Designing a minibinder for a ricin B lectin domain protein

A surface that mixes charged and greasy groups poses a chemical problem: covering the greasy parts is favorable, but polar groups stripped of water need new partners. The target here, a ricin B lectin domain-containing protein from Pyrrhoderma noxium, offered such a mixture, with a polar loop near a partly hydrophobic helix.

Target sequence: MKYITLLFFALPSAIATIVPPSYLPPDDLYTIFNVGYGNRVLDDQGDFSPGRPIESKIRYPDSTSSNTKWLIRGVTFDETEGRNVSIRSQDAERNNHDTGGFVGINGSDIIEHETAVDWGIVPVKDTKEQFMIIKHGYALSALPGSNNSDRWPLAAQEINSTNLFQQWVFVPMNQVLVYMSENNLV

The starting design was a 94-residue minibinder: MSEKVKVKINGEEYEIPEDEIPERVLEYLDKNGDAASAEFEKDGKKRKIMIQKDEDDPDLFIAVIIYHGSDGESDNEYKEIKIVRLSEFDKLFE

Backbone model:
Amino acid sequence: MKYITLLFFALPSAIATIVPPSYLPPDDLYTIFNVGYGNRVLDDQGDFSPGRPIESKIRYPDSTSSNTKWLIRGVTFDETEGRNVSIRSQDAERNNHDTGGFVGINGSDIIEHETAVDWGIVPVKDTKEQFMIIKHGYALSALPGSNNSDRWPLAAQEINSTNLFQQWVFVPMNQVLVYMSENNLV
Amino acid sequence: MSEKVKVKINGEEYEIPEDEIPERVLEYLDKNGDAASAEFEKDGKKRKIMIQKDEDDPDLFIAVIIYHGSDGESDNEYKEIKIVRLSEFDKLFE
């Protein structure tokens, strides 16, 4: 099946609206906030360990770690919707590792991956700040966890663009406190 | 020569001279990572400061300063965002 043809004919206006270059997250270092939970961010649990789950973690305004800081790097290929990127832990990048610390997928599991995995960053309809992180019909999704834990699971779930737990905000590091203040997360 | 005041730095309580609060927060940032908070009273009003080091420039700090009224209600709350260099770090606590 040639999905380029299907995407173009199915949603020609939506494709043009989804991919305006001026609002897609550029290559930068981000804290990636979940819209549904608000105060939870993407977190890699520390030093790279292949196959270990990546989780959502409560982001406290007086605490940060390299585990919650993610390098976004674009790739030239884009057969999917939006911008294709790799998402890599700052901790892995700073330790001069050429491998490790990438957000990856294994079945429904969101895991630490040895090599770069391409993700589609696709704007949520009628927003300039909220994005889905997608691969092959699945979206990176925040799941509920124990109320006694700062760390809750993630999963790859079928894309549902109205599901707030599949929506993310990429906040540049120099804007994290501003973002949290403006969203009553301080 | 400042009188000692109660200050909470990242949840831990201290009694230190008011003019030493900036130095103590800087020591915390150097020792424990890229972010810190401080809560103290100044002129009878509660103040909370959250500070993050810039990722690229070690001389830059981004701060959110929350000023509360003497009763501590959020309706009397006022927020300020400042970006300062290390040479002006103490000004966050004024």

All structures and binding outcomes were computed, and none was checked by experiment. Each substitution was made in the current lead and compared with it.

Trial 1. The first substitution was M to Y at position 50, on a binder strand. The starting design had no reliable docked position, so M50 had no contacts to assign. Once tyrosine was adopted, the binder was predicted to bind far more tightly. Y50 lay against the target's P61, D62 and V186, where its broad ring probably provided an anchor. This variant became the current lead.

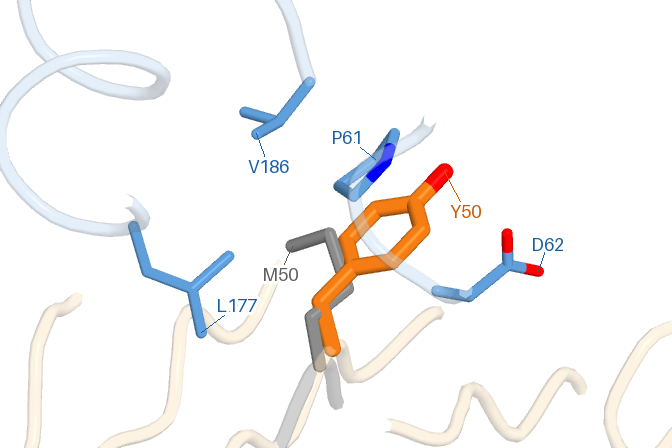
M to Y at position 50, with the old side chain gray, the new one orange and target residues P61, D62, L177 and V186 blue. Here and below, any dashes link polar atoms that lie close in one sampled model; a bond that most other predictions lack is treated as absent in the text.

Trial 2. Next came A to E at position 35, a strand residue resting on the target's D62 and S63. Per the model, this probably lowered affinity sharply. The binder no longer docked convincingly, plausibly because a longer, negative side chain was forced against an aspartate. Alanine stayed.

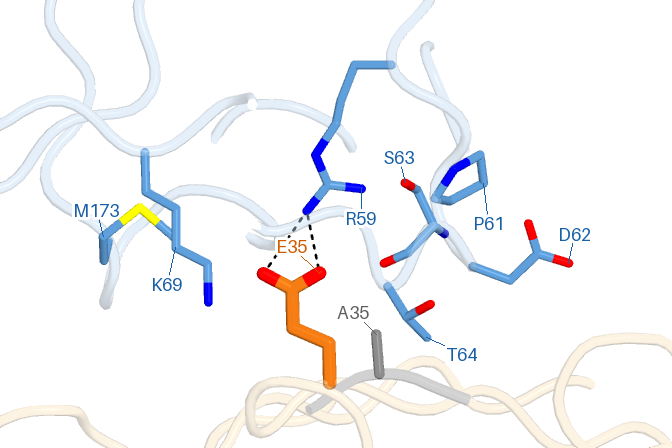
A to E at position 35, near target P61, D62 and S63.

Trial 3. E to Y at position 55 changed a binder loop residue that touched the target's L29 and M173, formed a salt bridge with K69 and hydrogen-bonded to Q90. With this substitution, the complex was expected to form more readily. Y55 lay against K69 and M173, and its backbone hydrogen-bonded to N174. The binder's D54 also bonded to N174, while its D34 traded K69 and T64 for S65. Aromatic packing and these rearrangements apparently outweighed the lost salt bridges, and the substitution was kept.

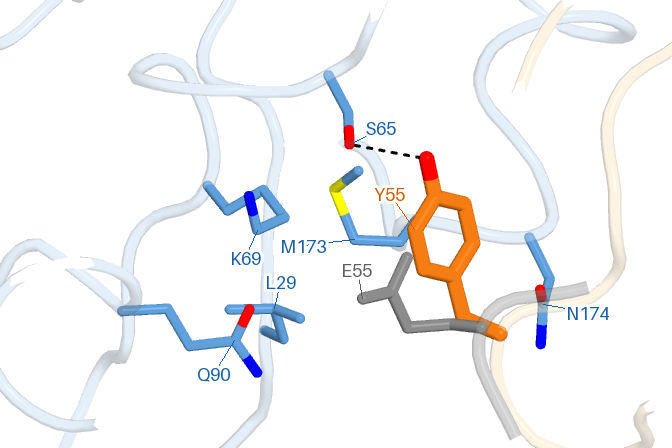
E to Y at position 55, near target L29, K69, Q90, M173 and N174.

Trial 4. D to I at position 34 replaced a loop aspartate hydrogen-bonded to the side chain and backbone of the target's S65. The computed call was that binding went down. I34 touched T64 instead, but a hydrocarbon side chain cannot accept hydrogen bonds, which likely mattered. The binder's N10 also lost its bond to the target's D62 backbone. Aspartate stayed.

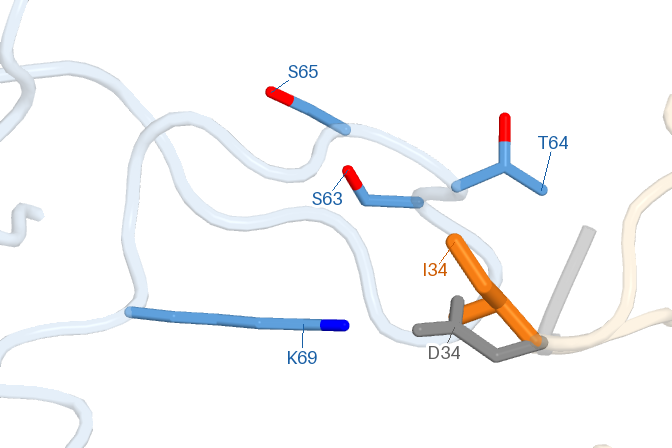
D to I at position 34, near target T64 and S65.

Trial 5. I to T at position 62 altered a binder strand residue that only grazed the target's N174, L177 and V178. The predicted consequence was strengthened binding. Threonine grazed the same residues, so the contacts did not explain the gain, though a smaller, more polar group may have suited this spot. The current lead now carried Y50, Y55 and T62.

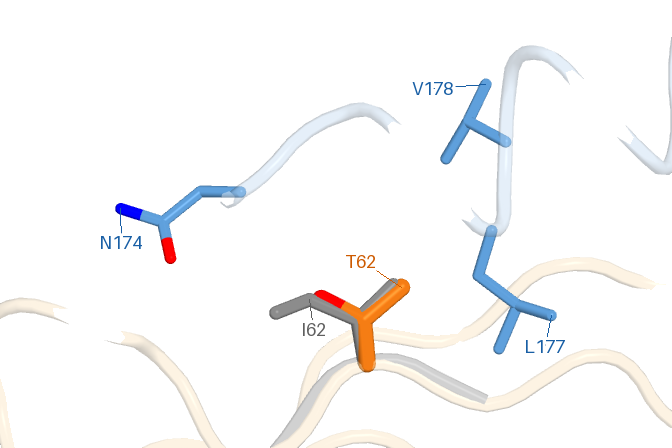
I to T at position 62, near target N174, L177 and V178.

Trial 6. S to R at position 37 replaced a strand serine that touched and hydrogen-bonded to the target's D62. With arginine in place, the modelled binder held the target more loosely. R37 formed a salt bridge with D62, but the binder's N10 and D34 lost their hydrogen bonds to the same target loop. The longer side chain probably disturbed the fit, and serine stayed.

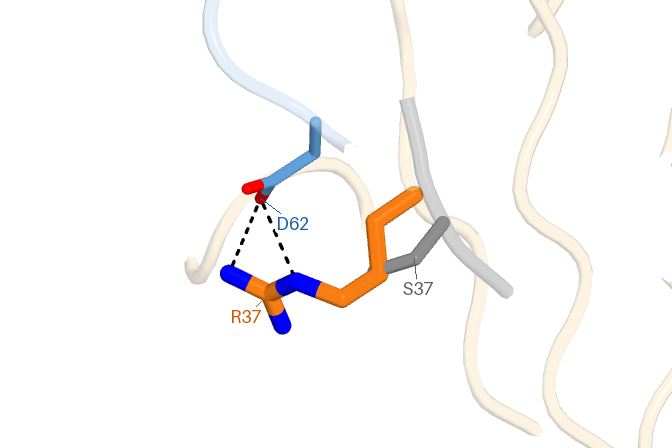
S to R at position 37, near target D62.

Trial 7. K to E at position 79 reversed the charge of a strand residue hydrogen-bonded to the backbone of the target's S181. The model suggested that this lowered affinity. E79 bonded to the S181 side chain instead. Lysine can donate to a backbone carbonyl and glutamate cannot, which may explain the difference. Lysine stayed.

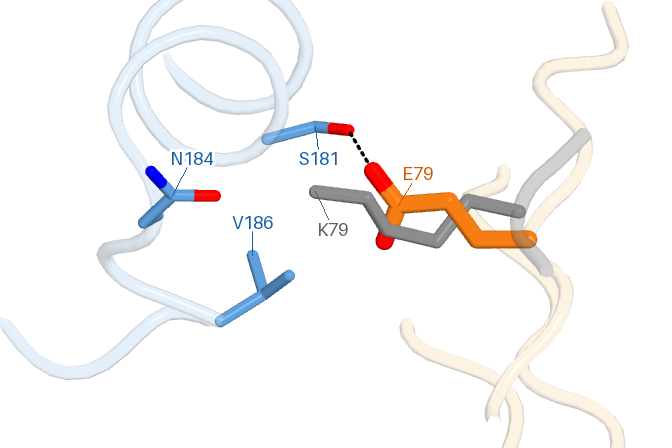
K to E at position 79, near target S181, N184 and V186.

Trial 8. Y to I at position 50 replaced the ring that by now lay against the target's P61, D62, L177 and V186. The complex was predicted to form far less readily. I50 reached the same residues, but the binder's D34 left S65 for K69. A short, branched side chain probably filled the space less well than a flat ring, and the substitution was dropped.

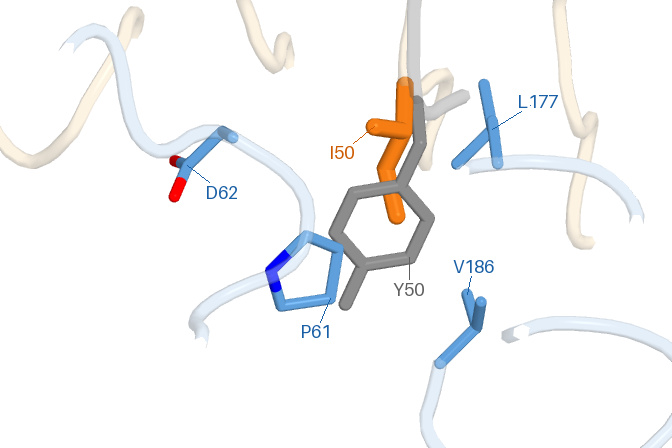
Y to I at position 50, near target P61, D62, L177 and V186.

Trial 9. Y to L at position 50 put a different aliphatic residue in place of the same ring. The model's call was that binding fell. L50 kept the target's P61, L177 and V186 but missed D62. With methionine, isoleucine and leucine all trailing tyrosine, hydrophobicity alone seemed insufficient here. Tyrosine stayed.

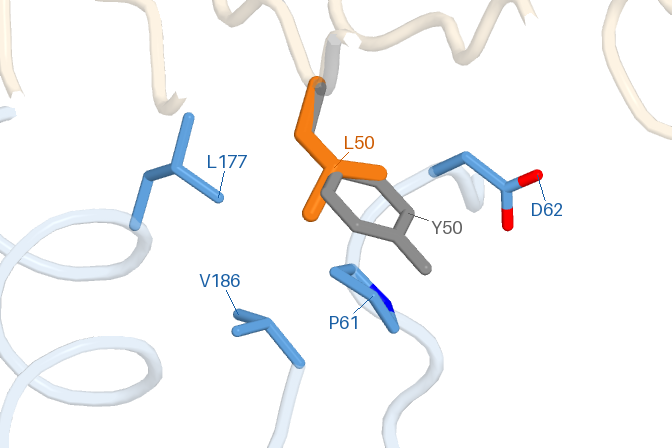
Y to L at position 50, near target P61, D62, L177 and V186.

Trial 10. Y to W at position 55 exchanged one aromatic residue for another. In the current lead, Y55 touched the target's L29, K69 and M173 and hydrogen-bonded to Q90 and, through its backbone, N174. The computed consequence was roughly preserved binding. W55 kept everything except the Q90 bond, suggesting that the ring mattered more than the hydroxyl. With no clear gain, tyrosine stayed.

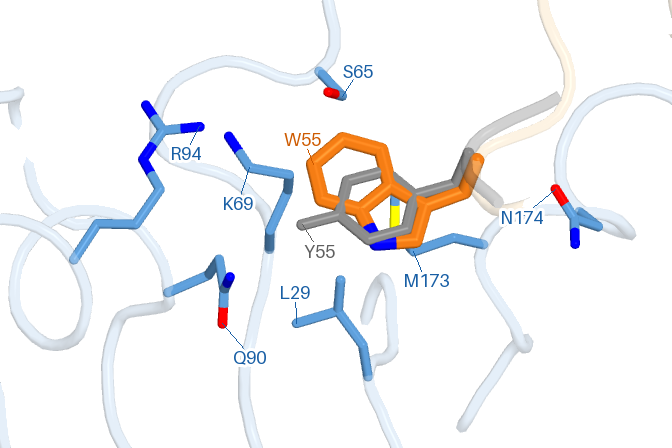
Y to W at position 55, near target L29, K69, Q90, M173 and N174.

Trial 11. Y to K at position 55 put a positive charge where that ring had met the target's L29, K69 and M173. Once lysine was adopted, the binder was expected to bind far more loosely. K55 gained a salt bridge with the target's D28 but lost K69 and Q90, and the binder's D56 let go of N174. Losing the ring while adding charge near the target's K69 and R94 was the likely problem. The current lead was unchanged.

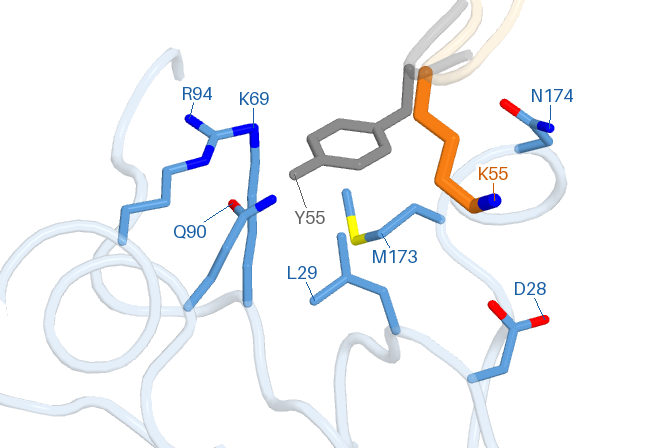
Y to K at position 55, near target D28, L29, K69, R94 and M173.

Trial 12. S to W at position 37 again replaced the serine bonded to the target's D62. Per the model, affinity probably dropped steeply. W37 still touched and hydrogen-bonded to D62, but the binder's N10 and D34 lost their bonds to that loop, as they had with arginine. Bulk seemed the shared cause, and serine was retained.

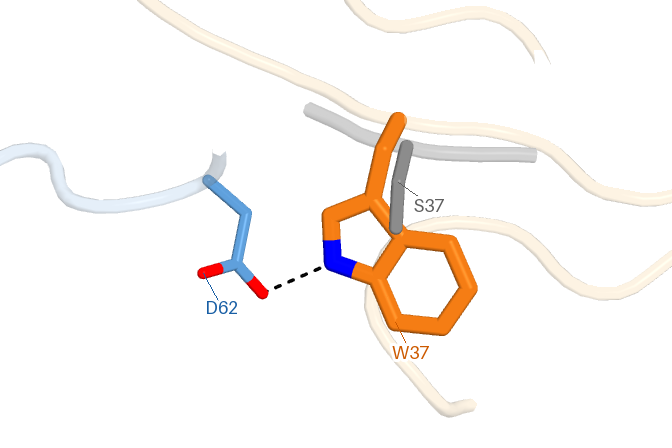
S to W at position 37, near target D62.

Trial 13. D to Y at position 34 put a ring in place of the aspartate bonded to the target's S65. The modelled complex formed less readily. Y34 found no lasting contact with the target. Like the isoleucine result, this suggested a need for a compact hydrogen-bond acceptor, and aspartate stayed.

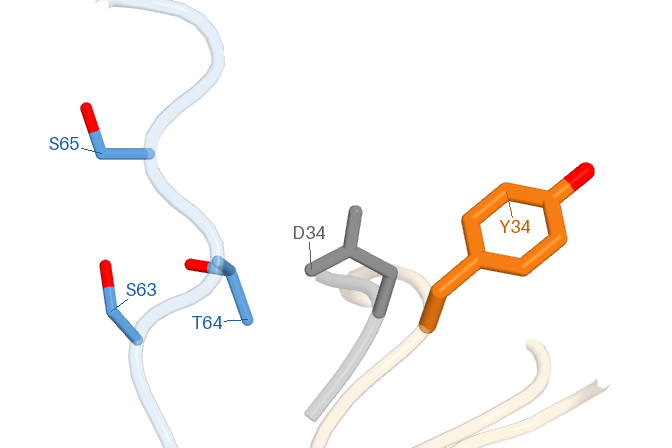
D to Y at position 34, near target S63, T64 and S65.

Trial 14. Y to E at position 55 restored the original residue in place of the ring lying on the target's L29, K69 and M173. The prediction was that binding went down. E55 formed salt bridges with K69 and R94 but missed M173, and the binder's 54–56 loop lost its hydrogen bonds to N174. An aromatic residue probably seated that loop better than either charge did, so tyrosine stayed.

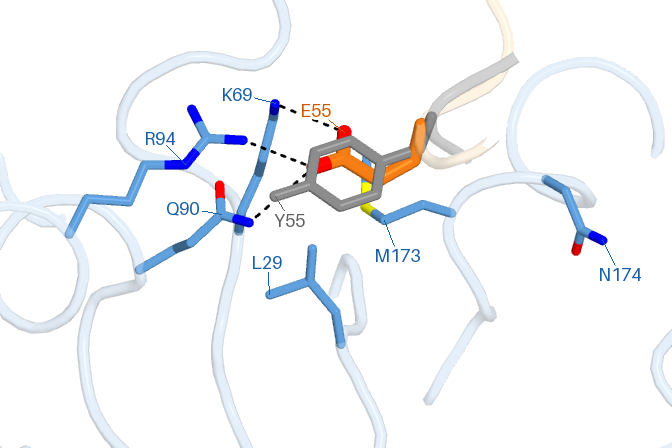
Y to E at position 55, near target K69, Q90, R94, M173 and N174.

Trial 15. D to T at position 56 changed a loop residue hydrogen-bonded to the target's N174. The predicted consequence was greatly weakened binding. T56 made no persistent contact, and the binder's D54 and Y55 also lost their bonds to N174. The aspartate probably held the whole loop in position, and it was retained.

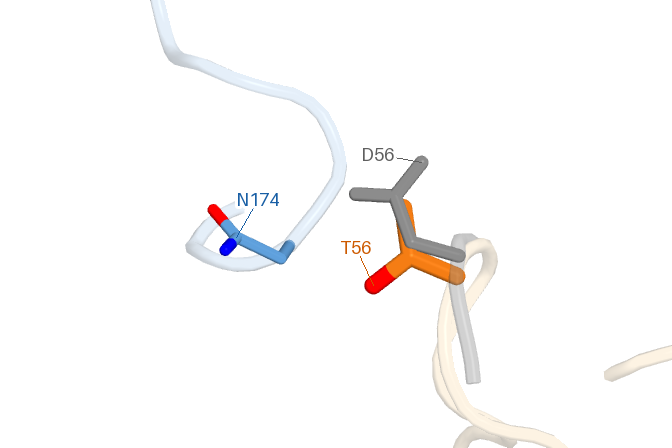
D to T at position 56, near target N174.

Trial 16. T to F at position 62 enlarged the binder residue that grazed the target's N174, L177 and V178. With phenylalanine adopted, the binder was computed to bind far more loosely. F62 touched them just as lightly, and the binder's D54 lost its bond to N174. The contacts explained little, but threonine, isoleucine and phenylalanine ranked as though added bulk or greasiness was costly. Threonine stayed.

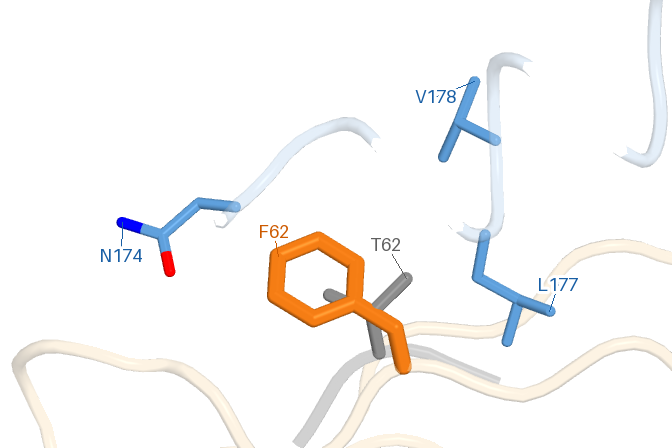
T to F at position 62, near target N174, L177 and V178.

Trial 17. D to H at position 54 replaced another loop aspartate hydrogen-bonded to the target's N174. Per the model, this probably left affinity about the same. H54 rested against N174 instead, and the binder's A35 regained contact with the target's S63. This hydrogen bond therefore seemed replaceable, but the current lead was kept.

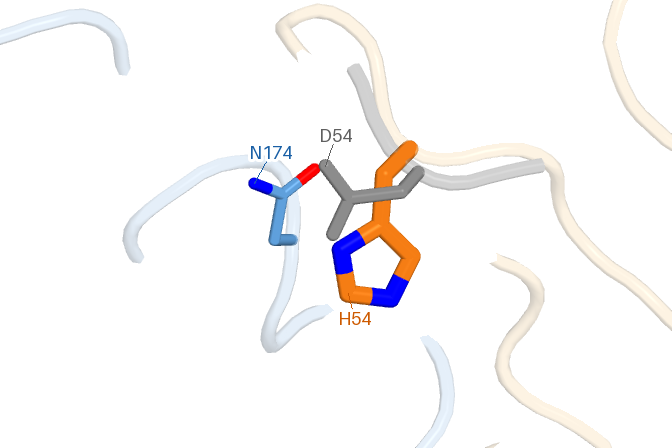
D to H at position 54, near target N174.

The best design overall came from trial 5 and combined M to Y at position 50, E to Y at position 55 and I to T at position 62. It docked confidently in the model and was predicted to bind far better than the start.

Final sequence: MSEKVKVKINGEEYEIPEDEIPERVLEYLDKNGDAASAEFEKDGKKRKIYIQKDYDDPDLFTAVIIYHGSDGESDNEYKEIKIVRLSEFDKLFE

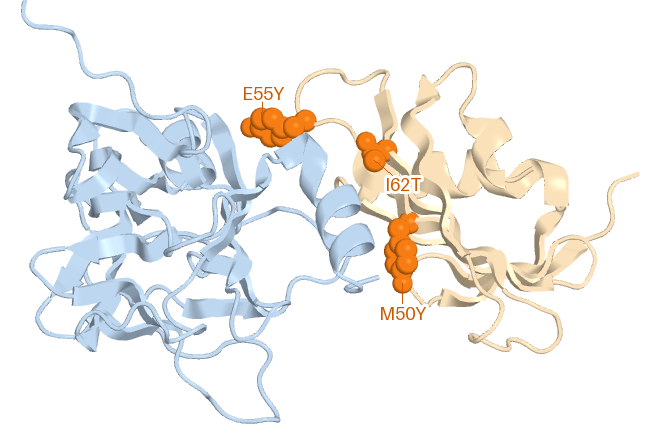
The final complex, with the target pale blue, the binder pale orange and side chains that differ from the start as orange spheres.

For this target, the predictions favored two aromatic anchors on the binder: tyrosine at 50, against the target's P61, D62, L177 and V186, and tyrosine or tryptophan at 55, against L29, K69 and M173. Around them they favored specific hydrogen bonds, from the binder's D34 to the target's S65, D56 to N174 and K79 to the S181 backbone. Small residues suited binder positions 35 and 37, facing the target's D62, and threonine suited position 62, while 54 tolerated histidine. The binder's N10, Q52, V64 and I81 completed the interface but were not varied.

The predictions argued against aliphatic residues at 50, either charge at 55, glutamate at 35 or 79, bulk at 37 or 62, and giving up the aspartates at 34 and 56. They also discouraged chasing salt bridges at the expense of ring packing or neighboring hydrogen bonds.